Designing a minibinder against an ABATE domain-containing protein

Our target is an ABATE domain-containing protein from Pseudonocardiales.

The target sequence is: MTSARGAEFVLLGGRPSLDIVATLGRRHTAAPVERVPDPESFARWLLAAGVLQEPAAVSDPQLLGARTLRESIYGAIRASMDARAADQAALDVVNSYARRPDLPPQLYDDGGALQVAPGEVGEPVAAALATIARDAVHLLGGPQARRIKRCDHPDCSTLFVDETQAARRRWCSMERCGNQIKVAGYRRRRPT

We start from this 92-residue minibinder: DEEKKEEFNELKKEFSKEHREFRKRRRENKRKHGGGKGSKKKYKKEDEKIRAEFFKIFKEKLEKMEKLRLELPDDDEITRSYLTMTHAAIND

The two are predicted to dock like this:
Amino acid sequence: MTSARGAEFVLLGGRPSLDIVATLGRRHTAAPVERVPDPESFARWLLAAGVLQEPAAVSDPQLLGARTLRESIYGAIRASMDARAADQAALDVVNSYARRPDLPPQLYDDGGALQVAPGEVGEPVAAALATIARDAVHLLGGPQARRIKRCDHPDCSTLFVDETQAARRRWCSMERCGNQIKVAGYRRRRPT
Amino acid sequence: DEEKKEEFNELKKEFSKEHREFRKRRRENKRKHGGGKGSKKKYKKEDEKIRAEFFKIFKEKLEKMEKLRLELPDDDEITRSYLTMTHAAIND
């Protein structure tokens, strides 16, 4: 997993419902970045995010569905962060996907260490979307909803769950955004 | 911004027109082929054809609307319209 600028995907949210939101980068700027512009890129994202363990073909309707789900999750998260009612259209989309068959978690023995991986199913992309939607339901309806933060970098729109005890995490990662701000601040403070 | 909102609303009107035609075609297919075992198979084949034909039209319009939405200030009505229309295009 890479967190460096220039990486194809941002996978710093700590859970799949936040990571799918990060597939649209630089939200609220003049130049948003669509990271899953076609079925092939979304297929790659499903693997990179660990939602699927094997390649799967994504159809055009599934891509549209994925991006619609992404925008619905984002809208619900923003409403939660702003302490306002979520739009019913967004909730309807999330719930529509969440009620479908998901990827059942399975245990695997990896050299004496048990690991969790998604099980194989007949319709893996449909199940992946259901899994992502259910993750959003658990996030927004559970105790971690109040720990969702936006990265402090002014051009970054990455959302993450701050699990630190003092709620001190400011950046999606130090490598991606924290160091960039510190370098910029250092230059502004030094006389030229 | 006002020009982009107007363009979004024109695409919304076009989407609504095509969605009504889509629903009309599906109702006609159901009326024509909705009975009997053999009709059930023909109904499903024609329904898949209708959905594929209209999905291409919906996808083109929805992609233009999303581009406009992202270039506009965050707007609850535009976002609601977009999500409602994409949901209808996928699940109808």

Every structure and every effect on binding described here is computed, not measured.

We begin with E77→K in the binder's third helix, where the glutamate makes no lasting contact with the target. Computed binding stays about the same. The lysine finds no partner either, which probably explains why reversing the charge matters so little. We keep the starting design.

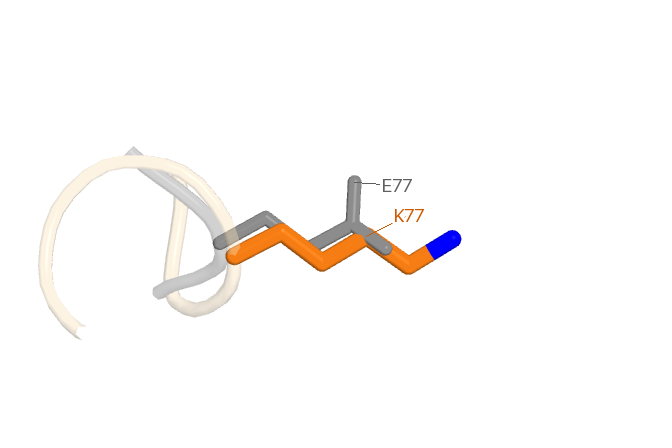
The binder's E77→K, with the old side chain gray and the new one orange; target residues, blue in close-ups, are too distant to appear here. Here and below, any dashes link polar atoms that lie close in one sampled model; only those that persist from model to model count as bonds in the text.

Next come two changes together, E28→A in the first helix and Y82→W in the third. The glutamate has no stable target contact, and the tyrosine only grazes the target's L64. The pair is predicted to strengthen binding. The alanine stays out of the interface, while the tryptophan lies against the target's T68 and E71. Its broader ring plausibly covers surface that tyrosine leaves open, although neither change is tested alone. We carry both forward.

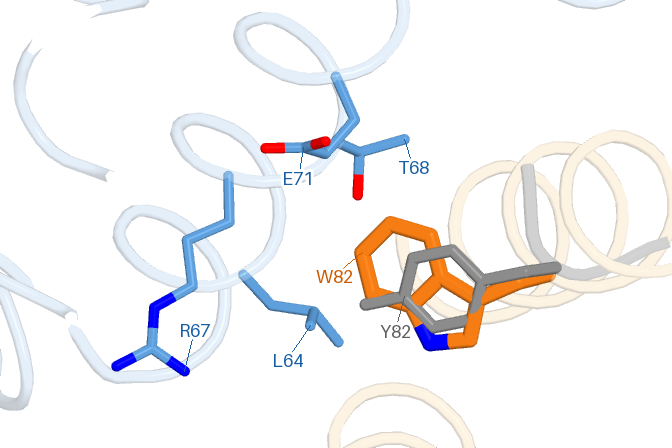
The binder's Y82→W beside target residues L64, R67, T68 and E71.

In the second helix we try E66→Q and R69→L. Both old residues sit near the target's E71, the glutamate as a like charge and the arginine as a salt-bridge partner. Computed binding goes down sharply. The glutamine only brushes the target's R67, R70 and E71, and the leucine holds no contact. Removing charges from this highly charged patch may be the cost, but we cannot divide it between the changes. Neither is kept.

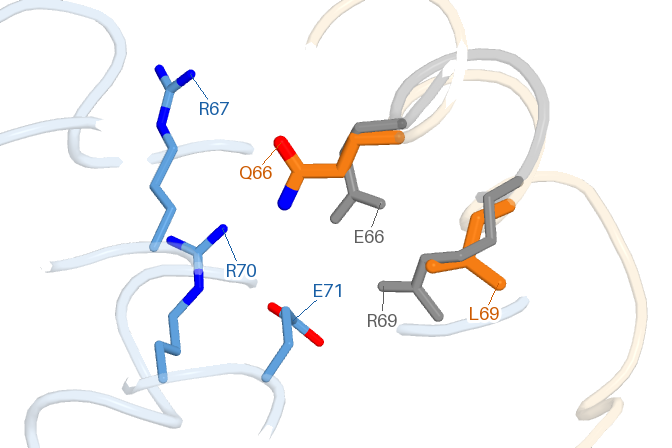
The binder's E66→Q and R69→L with target residues R67, R70 and E71.

Now take R80→M and L83→Y, both in the third helix. The arginine forms a salt bridge with the target's D87, and the leucine nestles against the target's E71, S72 and A90. The calculation strongly disfavors this pair, so we drop it. Methionine still touches D87 but cannot pair with its charge. Tyrosine keeps the leucine's neighbors and hydrogen bonds to the backbone of the target's E71, yet the binder's T86 loses its hydrogen bond to the target's T68. Perhaps the larger ring nudges the helix out of place.

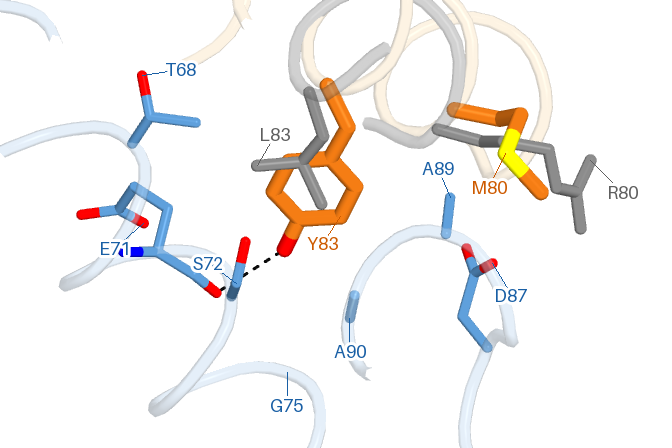
The binder's L83→Y and R80→M among target residues including E71, S72, D87 and A90.

The following step swaps positive side chains, K59→R in the second helix and R80→K in the third. The original lysine rests on the target's D60, and the original arginine pairs with the target's D87. This is expected to reduce affinity. The new arginine gains a salt bridge to D60, while the new lysine touches D87 without forming one. Salt bridges, it seems, are not simply interchangeable, and we leave both changes behind.

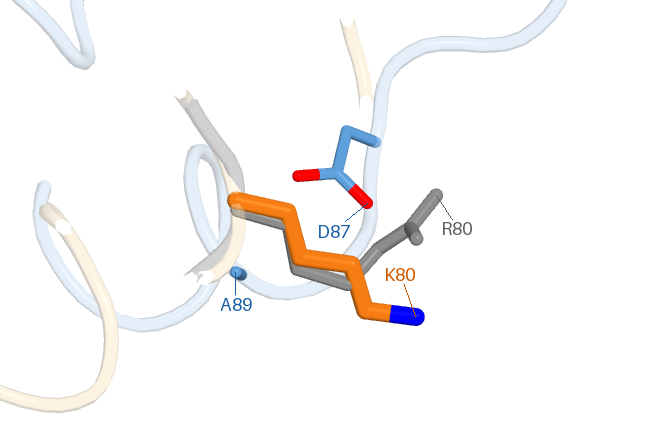
The binder's R80→K near target residues D87 and A89.

What about F55→R with D74→R? The phenylalanine, in the second helix, covers the target's D60, P61 and L64, and the aspartate, in a loop, leans on the target's H28. Binding is predicted to weaken greatly. The binder's R55 retains only P61, and its R74 ends up near the target's positive R78 and R84. Lost hydrophobic packing and new repulsion could both contribute, and the pair is discarded.

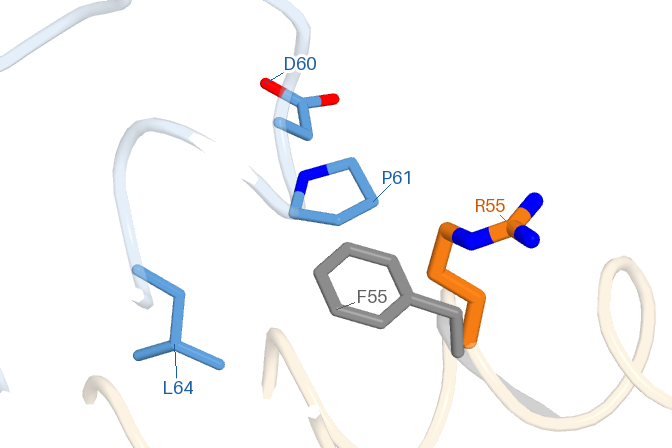
The binder's F55→R with target residues D60, P61 and L64.

We turn to R69→F and R80→N, replacing the arginines that form salt bridges with the target's E71 and D87. Predicted affinity is essentially unchanged, and the best design so far stands. The phenylalanine hardly reaches E71, but the asparagine hydrogen bonds to D87 and also touches the target's A89. Meanwhile the binder's E66 pairs with the target's R67 and R70, though it also nears the target's negative E34. The new bonds may compensate, so neither arginine looks indispensable.

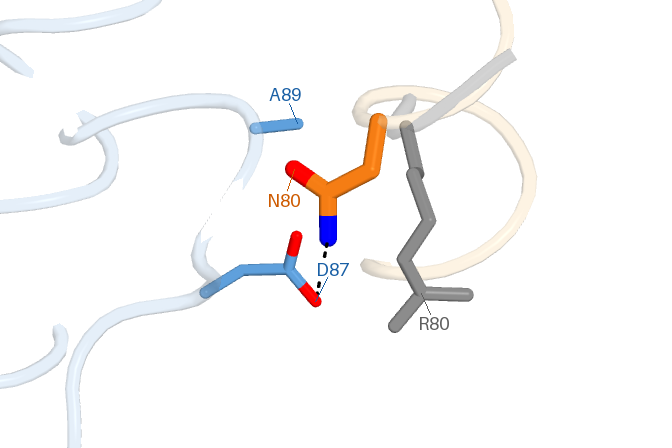
The binder's R80→N beside target residues D87 and A89.

Our next pair is E66→R and T86→H. The glutamate lies near the target's E71, while the threonine, in the third helix, sits against the target's T68 and hydrogen bonds to it. This step is heavily disfavored by the calculation and is not kept. No reliable bound arrangement emerges, so we have no new contacts to read. Histidine might be too bulky here, or arginine might be repelled by the target's nearby arginines.

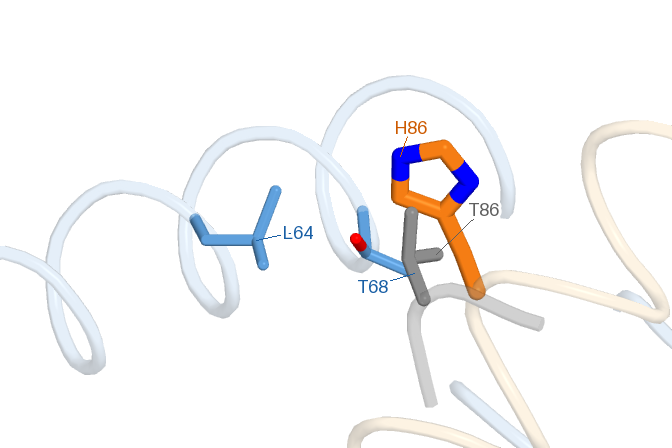
The binder's T86→H with target residues L64 and T68.

Consider now T86→S and I90→V, a turn apart on the third helix. The threonine bonds to the target's T68, and the isoleucine touches the target's L64. Computed binding goes up. Serine preserves the hydrogen bond and contacts both L64 and T68, while valine meets L64 and the target's G65. Each side chain is a carbon smaller, which may let the helices settle together more comfortably. Both changes join the best design so far.

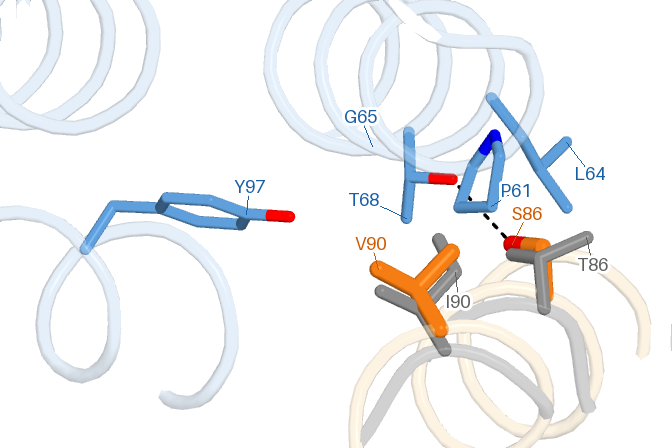
The binder's I90→V and T86→S facing target residues including L64, G65 and T68.

From there we try L70→F and D76→W. The leucine, late in the second helix, contacts the target's L24, and the aspartate, early in the third, just skims the target's D87. Together they are predicted to weaken binding, and we keep neither. Phenylalanine still meets L24, and tryptophan hydrogen bonds to D87 and lies against it and the target's A90. The contacts alone do not explain the loss.

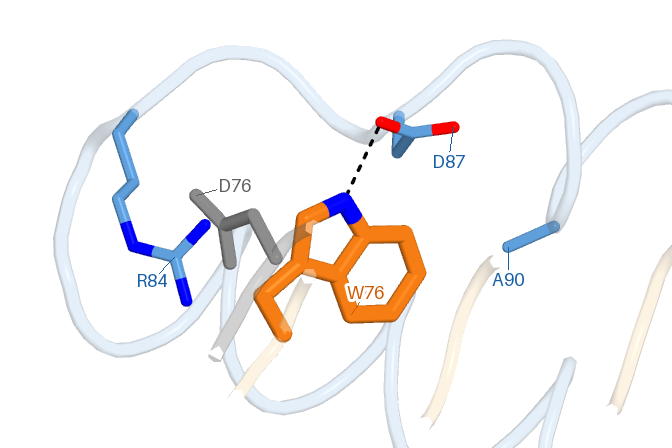
The binder's D76→W near target residues R84, D87 and A90.

Then comes a single change, S86→Y, at the serine that touches the target's L64 and bonds to its T68. Expected affinity falls steeply, and the binder can no longer be placed with confidence. Taken with the histidine result, this suggests that the site has no room for a ring. Serine stays.

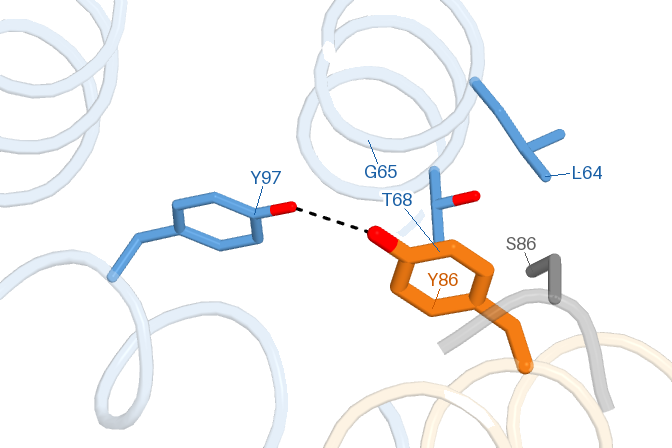
The binder's S86→Y with target residues L64, G65, T68 and Y97.

Next door we make H87→F. The histidine rests against the target's V93 and hydrogen bonds to its S96. The calculation shows no real preference. Phenylalanine gives up that bond but contacts the target's V93, S96 and Y97, so added packing may balance the lost polar interaction. We retain histidine.

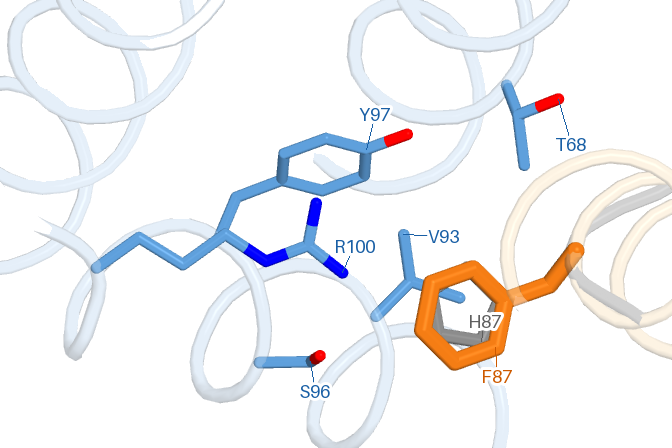
The binder's H87→F among target residues including V93, S96 and Y97.

Back in the second helix, K61→I replaces a lysine with no persistent target contact. This change is expected to enhance affinity, and we carry it forward. The isoleucine has no steady partner either, but contacts appear farther along the binder: R69 and L70 make backbone hydrogen bonds with the target's H28, and L70 also lies against the target's R27. The effect is presumably indirect, perhaps a shift in how the end of this helix meets the target's loop.

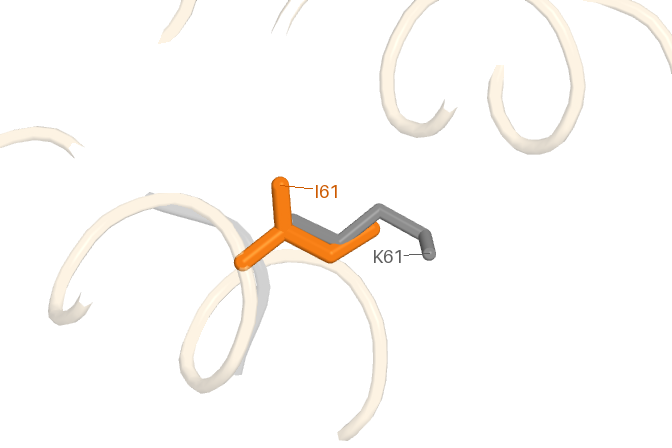
The binder's K61→I, with no target residue near enough to be drawn.

Now we combine E66→K with A89→L. The glutamate is close to the target's E71, and the alanine, in the third helix, makes only glancing contact with the target's L64. Computed binding drops a long way, and both changes are set aside. Leucine does settle against L64, and lysine pairs with the target's E34, but it also approaches the target's R67 and R70. The recently gained contacts with the target's R27 and H28 vanish. Each replacement of the binder's E66 has accompanied a large predicted loss, so its negative charge may suit those arginines, though it is never changed alone.

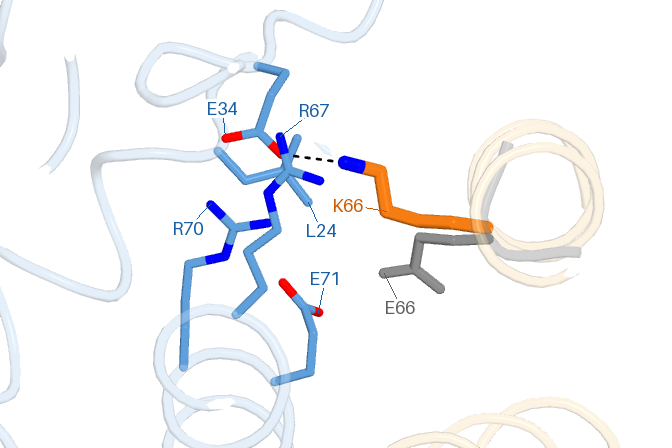
The binder's E66→K with target residues L24, E34, R67, R70 and E71.

Another step replaces two leucines, L72→D and L83→H. The first, in a loop, has a backbone hydrogen bond with the target's H28, and the second sits against the target's E71, S72 and A90. The pair is predicted to weaken binding severely and is not adopted. Aspartate makes no lasting contact, histidine loses A90, and the binder's R69 and L70 lose their bonds to H28. A loosened hold on the target's loop and a poorer hydrophobic fit are both plausible causes.

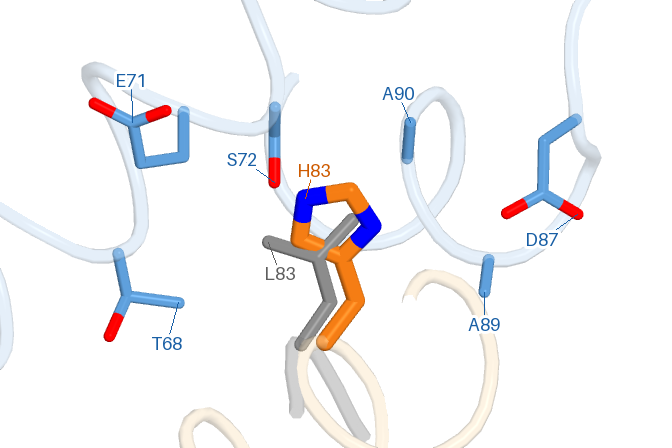
The binder's L83→H near target residues including E71, S72 and A90.

The best design overall carries E28→A, K61→I, Y82→W, T86→S and I90→V. The calculation favors it by a wide margin over the start, and its interface is predicted with confidence.

Its sequence is: DEEKKEEFNELKKEFSKEHREFRKRRRANKRKHGGGKGSKKKYKKEDEKIRAEFFKIFKEILEKMEKLRLELPDDDEITRSWLTMSHAAVND

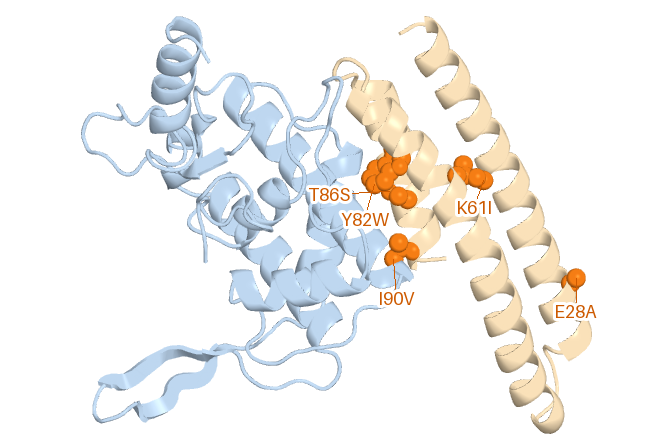
The final complex, with the target pale blue, the binder pale orange and the side chains that differ from the start as orange spheres.

So what does this target want? The predictions favor a third binder helix fitted closely to the target's helical surface. That means a broad aromatic at binder position 82 over the target's L64, T68 and E71, leucine at 83, a small hydroxyl side chain at 86 bonding to T68, and a compact hydrophobic one at 90. Binder position 87 accepts histidine or phenylalanine, and 80 appears to suit a side chain that bonds to the target's D87.

Along the binder's second helix and the loop after it, the predictions favor keeping F55 over the target's P61 and L64, a negative charge at 66, isoleucine at 61, and leucines at 70 and 72 with backbone bonds to the target's H28. They argue against rings at binder positions 83 and 86, and against positive charges at 55, 66 and 74. Most of these preferences are inferred from paired changes, so the firmest are those seen alone: isoleucine over lysine at 61, and no tyrosine at 86.